Interviewer: What is the target, and where does the binder sit?

Designer: It is an amidohydrolase-related domain-containing protein from Bacteroidota, with a 64-residue minibinder modelled against a site made mostly of loops. All structures and binding outcomes here are computed, not measured.

Interviewer: The target sequence is: MEGLHYKSLKTIRVDIEQDIISNIAEIKSSKNNYWIAPGLVDLQVNGFRGKDFNQEDTNIEDVELITKYLWETGVTTYFPTLITNSDANIRHSIKNIVHAFKEKSIKETIGGIHLEGPFLSKENGPRGAHPLEFIQAPNWDLFCKWQEIAEGKIKMITLSPEWLASTAFISKCVDRGVVVAIGHTAASPAQIQEAVAAGASISTHLGNATHAMLPRHSNYIWEQLASEGLWSTIIADGFHLPDSLLKVLLKVKPEMTVLVSDATKFAGMKPGRYHSHIGGDIELDQQGRLFMKDSPDFLAGSAKSLLDCIENLSNRQITSLAKAIDMASIKALEAIKARPSFGLEIGKKADLMVFEQVEGKINIVQTIKAGKIVYSRT

The starting binder is: MTDEDEATIAELERRIKSGDSRNAYFDLTAAMDRAEASGDEELLRRLDKLKLRYFPGQGQFFIR

The two are predicted to dock like this:
């Protein structure tokens, strides 16, 4: 395949043998206006285009459809995200995702399960949209039961370190190769420091799921920003974080920031009014903002793809296109210590996106997973 | 759960639907804090259901 290298801007030819990038050569010119970049990696996906991993009626076909929809956006690896829910519903969702690992066409795109909860803060603000009745202290026996059902596929957990049991739980997760992220937390600075010392390594969507009011100088936002041991994930959809916070975070953590979509089922849907499962009217506007009709000043979640987040950062000149792509690909793999690591390099797995850029919009031409074309626009 | 609690829930919902959702959000979360402090689990559950219905995001005001 031929195109511009996304980072060097040189015209290249990429040769693939089986599932490996076998050669990358600079060439004089190409007959196309395509770009070649690493395939995108999304650590946090709740749903896409009308499908949701966390609904009681979720099934294996929903997992397959979400995977196919994500390929259309250049994603080659993602983490189905399960949020705070009943034990029965979490087990049901795990079984559906584990079944998808038996389907050859999609199994390599699913990097593992991201469990976001139920070991979160009960406090309003940090708890976000997580149902209070299922929030609980870290419970190792319960987690082990879920991991047994998951056949070891729970690879990442987001939790709050504010619980007495948190430090021991974190250490046990890390010892077993589970990445621990801090999120949805009311933890003190000391509790965050203890979590990092125990092996927590990521802040989940830093700057979101917070109290509306915080102590000026001693709070969990400052502590996570200051921590050299924490990667930060962010939702860069243009709605969840102001530009000033995005700029500060990228100045403080220029090499340890990762984009996530945190996509709801409304991501990739057309603007319009929809009925919420929990009642009331939800609106997706022309800008891709999601809100309840009766609460128009508040976000109702993310309705943008990871690719949309890259476009937002690049078009607003918060980052270069190459840096935005890295934060949504190779940096995500580094943050979770993925093995093997992927990238646009000789000898790496051929997880690639081919795209063109028209007036600030990125149009995916092909998505390649493990050397196979999984999406082609034509 | 008392008749006064039912009236509080109904008034919060009425205010939300009438366009006072921003102030109602803060009054709702304050009522939840009081219910938690008093151990009124049924009231807390009812208030949380209302919160999830009208404020399913993170309580984040959207950015222009």
């Amino acid at each position: 395949m031929e195109g511009l290298h996304y980072k060097s801007l040189k015209t290249i030819r990429v040769d693939i043998e089986q599932d490996i990038i076998s050669n990358i050569a600079e060439i004089k010119s190409s007959k196309n206006n395509y770009w070649i970049a690493p395939g995108l990696v999304d650590l946090q996906v709740n749903g896409f285009r009308g499908k949701d991993f966390n609904q009681e009626d979720t099934n294996i076909e929903d997992v397959e459809l979400i995977t196919k929809y994500l390929w259309e956006t250049g994603v080659t690896t993602y983490f189905p995200t399960l949020i705070t829910n009943s034990d029965a519903n979490i087990r049901h969702s795990i079984k559906n995702i584990v079944h998808a690992f038996k389907e050859k066409s999609i199994k390599e795109t699913i990097g593992g399960i991201h469990l976001e909860g139920p070991f979160l803060s009960k406090e309003n603000g940090p708890r976000g949209a997580h149902p209070l009745e299922f929030i609980q202290a870290p419970n190792w026996d319960l987690f082990c039961k879920w991991q047994e059902i998951a056949e070891g596929k729970i690879k990442m957990i987001t939790l709050s370190p504010e619980w007495l049991a948190s430090t021991a739980f974190i250490s046990k997760c890390v010892d077993r190769g589970v990445v621990v992220a801090i999120g949805h937390t009311a933890a003190s600075p000391a509790q965050i420091q203890e979590a990092v010392a125990a092996g927590a390594s990521i802040s989940t969507h830093l700057g979101n799921a917070t109290h509306a009011m915080l102590p000026r100088h001693s709070n969990y936002i400052w502590e996570q920003l200051a921590s050299e041991g924490l990667w930060s994930t962010i939702i860069a959809d243009g709605f969840h974080l102001p530009d000033s916070l995005l700029k500060v975070l990228l100045k403080v953590k220029p090499e340890m920031t990762v984009l996530v979509s945190d996509a709801t089922k409304f991501a990739g849907m057309k603007p319009g009014r929809y009925h919420s499962h929990i009642g009331g009217d939800i609106e997706l506007d022309q800008q891709g903002r999601l809100f309840m009709k009766d609460s128009p000043d508040f976000l109702a979640g993310s309705a943008k793809s990871l690719l949309d987040c890259i476009e937002n950062l690049s078009n607003r000149q918060i980052t270069s296109l190459a840096k935005a792509i890295d934060m949504a690909s190779i940096k995500a793999l580094e943050a979770i210590k993925a093995r093997p690591s992927f990238g646009l390099e000789i000898g790496k797995k051929a997880d690639l996106m081919v795209f063109e850029q028209v007036e600030g919009k990125i149009n995916i031409v092909q998505t390649i997973k493990a050397g196979k074309i999984v999406y082609s626009r034509t | 759960m008392t008749d006064e609690d039912e009236a509080t829930i109904a008034e919060l919902e009425r205010r939300i639907k009438s366009g006072d959702s921003r102030n109602a959000y803060f009054d709702l979360t304050a009522a939840m804090d009081r219910a938690e402090a008093s151990g009124d689990e049924e009231l807390l559950r009812r208030l949380d259901k209302l919160k999830l219905r009208y404020f399913p995001g993170q309580g984040q005001f959207f950015i222009r």

The first trial makes two binder loop replacements, G59L and I63M. G59 grazes target F298, and I63 rests against target L241 and P242. Is the pair favourable or unfavourable for binding?

Designer: Neither; it is predicted to be neutral, so the start remains the running best. L59 meets target D297 and F298, while M63 finds no lasting partner. Gains and losses may cancel.

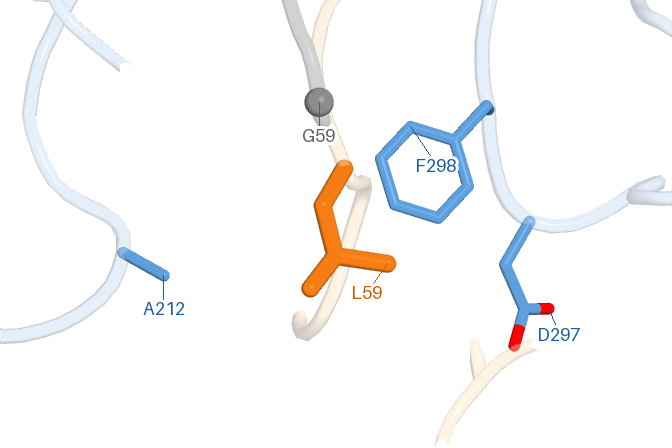
G59L beside target D297 and F298, with the old side chain gray, the new one orange and target residues blue. Dashes in these pictures mark polar contacts in a single prediction; the text goes by what most predictions agree on, which may be fewer bonds.

Interviewer: Binder R53 touches target G279, and G57 shares a backbone hydrogen bond with target L299. Do R53W and G57I do anything to binding?

Designer: Yes, they weaken predicted binding and are dropped. The variant cannot be placed reliably, so crowding by the bulkier side chains is only a guess.

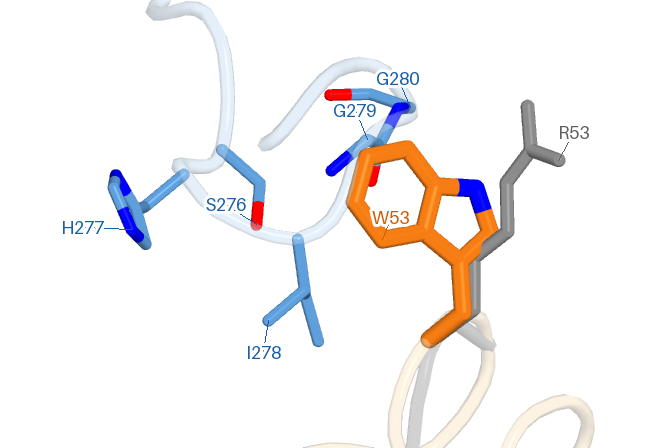
R53W overlaid on the earlier pose, near target I278, G279 and G280.

Interviewer: Binder F26 skims target A212, while F55 lies against target S295 and F298. What do F26Y and F55N do to affinity?

Designer: They reduce predicted affinity, and neither is kept. The binder's placement becomes uncertain. Losing aromatic packing against target F298 could be responsible, though F26Y may contribute.

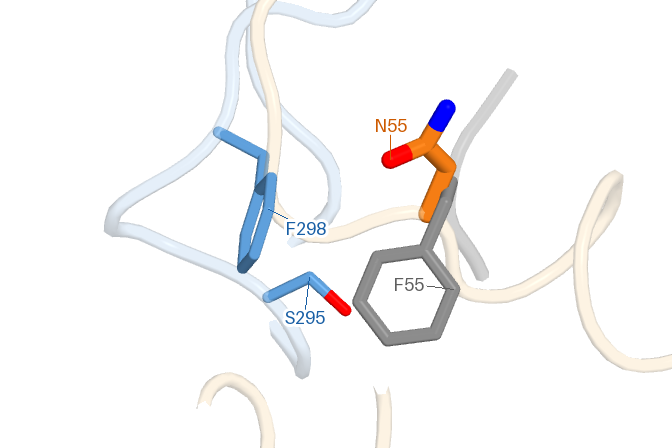
F55N overlaid on the earlier pose, near target S295 and F298.

Interviewer: In the binder's third helix, L44 contacts target L132. K51 hydrogen-bonds to the target's G128 backbone, near the likewise positive R127. Are L44I and K51N favourable?

Designer: They look neutral in the prediction, so the running best stands. I44 hardly reaches target L132, while N51 and binder T29 hydrogen-bond to target N124. Those bonds may offset the lost contacts.

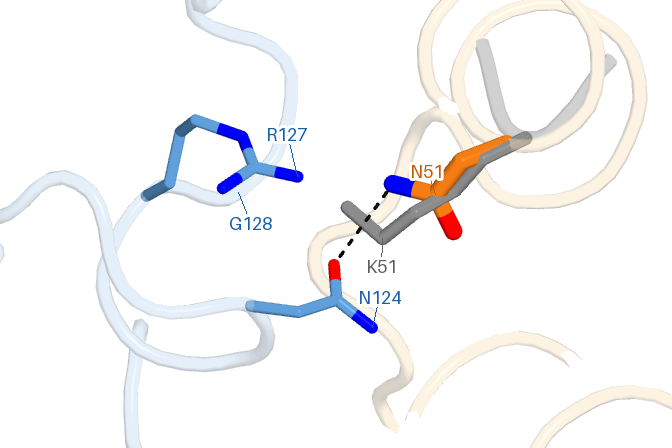
K51N with target N124, R127 and G128.

Interviewer: Binder P56 nestles against target M292 and A300, and Q60 touches target L299 and pairs with its backbone. Do P56Q and Q60D affect binding?

Designer: Yes, they are predicted to weaken it and are discarded. No dependable arrangement emerges to explain why. Proline restricts the backbone, so its removal might loosen the loop.

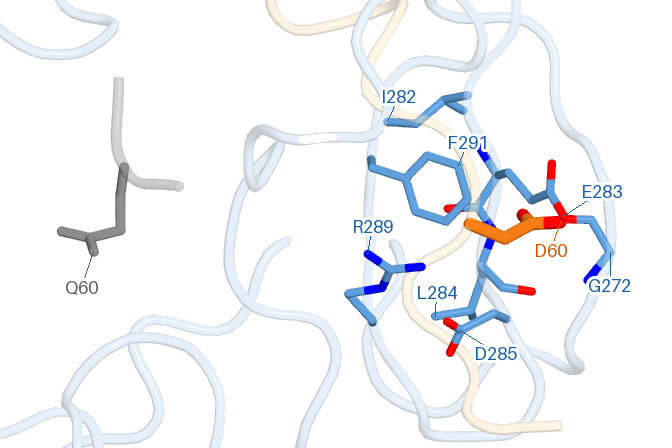
Q60D overlaid on the earlier pose, near target E283, D285, R289 and F291.

Interviewer: Binder K17 brushes target D294. D48 forms a salt bridge with target R127, touches target L132 and hydrogen-bonds to its backbone. What do K17R and D48L do to affinity?

Designer: They lower computed affinity and are not kept. The new contacts are uncertain, but leucine can make neither of aspartate's polar interactions, a plausible cost.

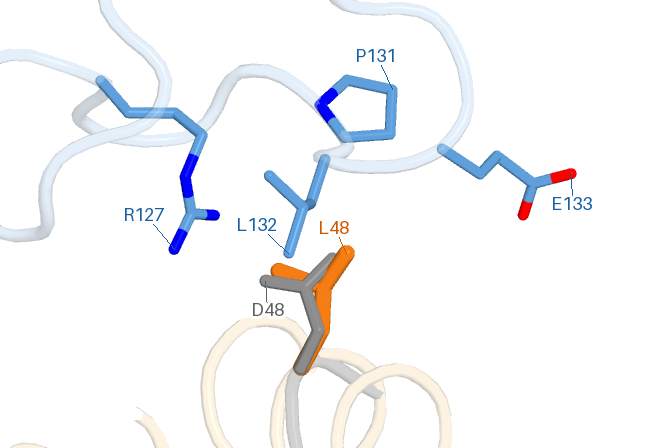
D48L overlaid on the earlier pose, near target R127 and L132.

Interviewer: In the binder's second helix, Y25 leans on target F298 and M32 on target N124. Are Y25M and M32N favourable or unfavourable?

Designer: Unfavourable, by prediction, so the start is still the running best. No trustworthy pose results. Removing the ring or shortening the methionine could each cost packing.

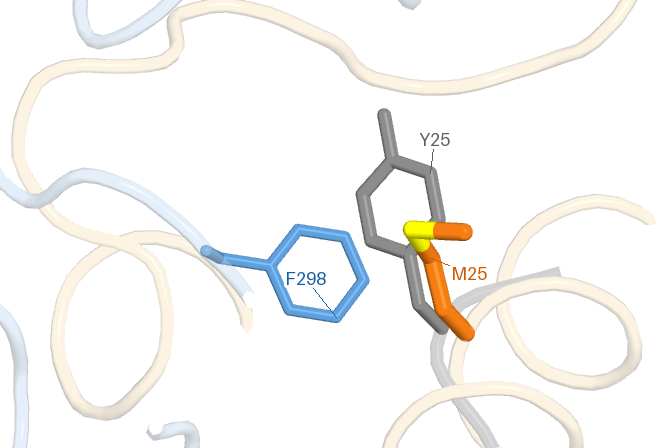
Y25M overlaid on the earlier pose, beside target F298.

Interviewer: Binder Q58 touches target A209 and hydrogen-bonds to its backbone, while I63 meets target L241 and P242. Do Q58G and I63R change binding at all?

Designer: Yes, they strengthen predicted binding, giving a new running best. G58 only grazes target G125, G128 and A129, and R63 has no stable contact, so contacts don't explain the gain. Glycine might let the loop turn with less strain.

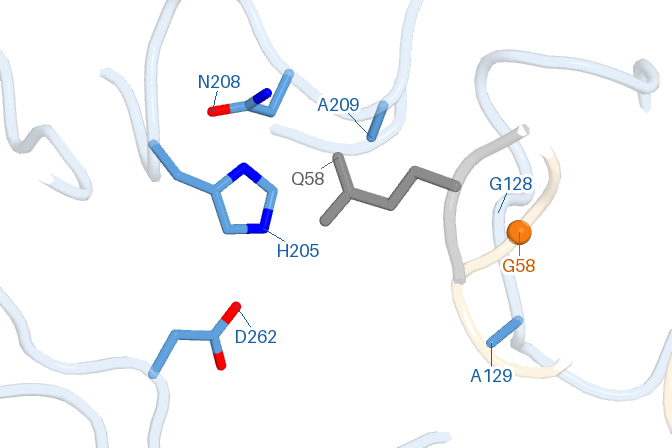
Q58G with target G128, A129, N208 and A209.

Interviewer: Binder K51 still bonds to target G128. F62 sits against target F239, R289 and L299, its backbone paired with target D297. What do K51R and F62L do to affinity?

Designer: They raise modelled affinity, and both carry forward. R51 lies against target R127 despite their like charges, and hydrogen-bonds to the backbones of target G128 and H130. L62 keeps the backbone pairing and fits among target R289, F291, F298 and L299. Arginine's extra hydrogen-bond donors, leucine's fit, or both may help.

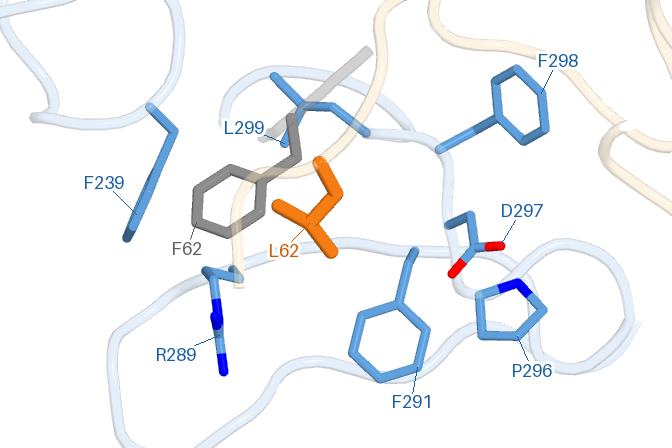
F62L with target F239, R289, F291, F298 and L299.

Interviewer: Binder K49 scarcely reaches target E133, and F61 rests on target F298. Are K49R and F61L favourable or unfavourable?

Designer: Neither; predicted binding is about level, and the running best stays. R49 has no settled partner, while L61 contacts target D297 and F298, suggesting that a ring is dispensable there.

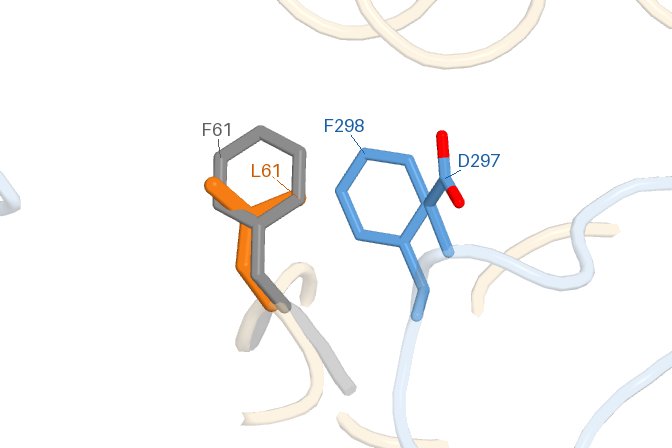
F61L with target D297 and F298.

Interviewer: Binder T29 touches target N124, L44 meets target L132, and R45 skims target E133. Do T29Q, L44E and R45I do anything to binding?

Designer: Yes, they are predicted to strengthen it, and all join the running best. Q29 and E44 keep the same partners, I45 settles against target E133, and binder K49 gains a salt bridge to that glutamate. A better fit around it may explain the gain, though no replacement is isolated.

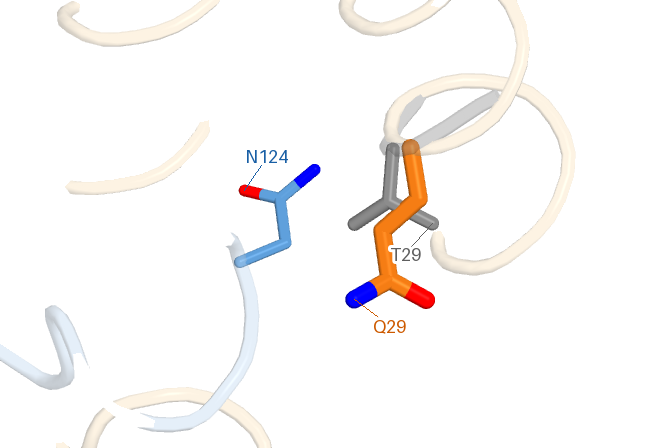
T29Q beside target N124.

Interviewer: Binder D48 still holds target R127 and L132, and R51 bonds to target G128 and H130. What do D48L and R51K do to affinity?

Designer: They sharply reduce predicted affinity and are dropped. The binder has no reliable placement. Earlier designs tolerate lysine at 51, so suspicion falls mainly on losing aspartate's salt bridge and hydrogen bond.

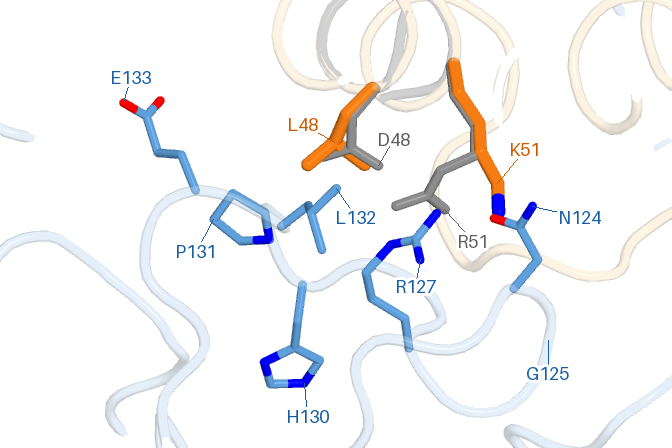
D48L and R51K overlaid on the earlier pose, near target R127, H130 and L132.

Interviewer: Binder E44 lies against target L132, and P56 against target M292 and A300. Are E44L and P56M favourable or unfavourable?

Designer: Strongly unfavourable in the prediction, so neither is kept. Both positions retain their partners, but binder S21, R51 and Q60 lose hydrogen bonds to the backbones of target D294, H130 and F239, respectively. Earlier designs tolerate leucine at 44, so losing proline's hold on the loop shape seems the likelier cause.

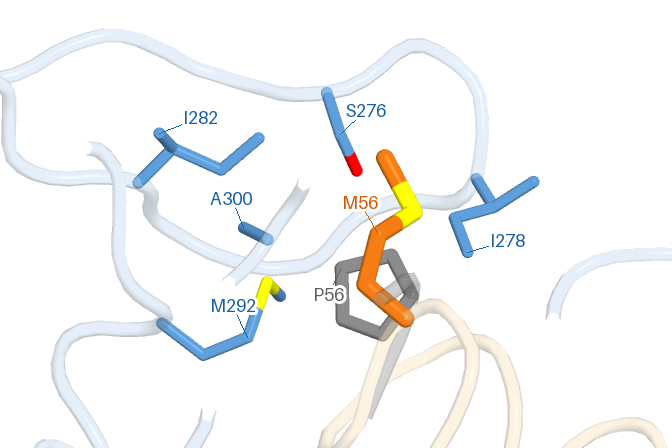
P56M with target I278, M292 and A300.

Interviewer: Which design is best overall?

Designer: The one carrying T29Q, L44E, R45I, K51R, Q58G, F62L and I63R. It is predicted to bind far better than the start, with a confidently modelled interface.

Its sequence is: MTDEDEATIAELERRIKSGDSRNAYFDLQAAMDRAEASGDEELEIRLDKLRLRYFPGGGQFLRR

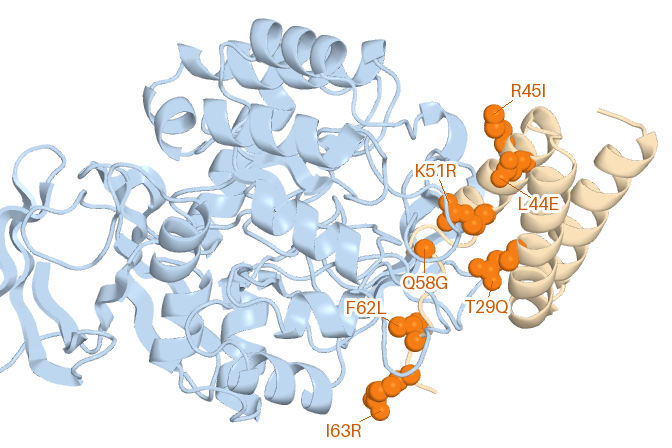
The final complex, with the target pale blue, the binder pale orange and side chains that differ from the start as orange spheres.

Interviewer: What does this target want from a binder?

Designer: Along target R127 to E133, the predictions favour aspartate at binder position 48 for its salt bridge and hydrogen bond, arginine at 51 to reach the target backbone, and isoleucine at 45 with lysine at 49 beside target E133.

Around target F298, they favour aromatic side chains at binder positions 25 and 55, phenylalanine or leucine at 61, and leucine at 62. The binder loop fares best with proline at 56, glycine at 58 and a hydrogen-bonding glutamine at 60.

They disfavour leucine at 48, added bulk at 53 and 57 together, and losing the proline or the rings at 25 and 55. Because the replacements come in groups, each preference remains an inference.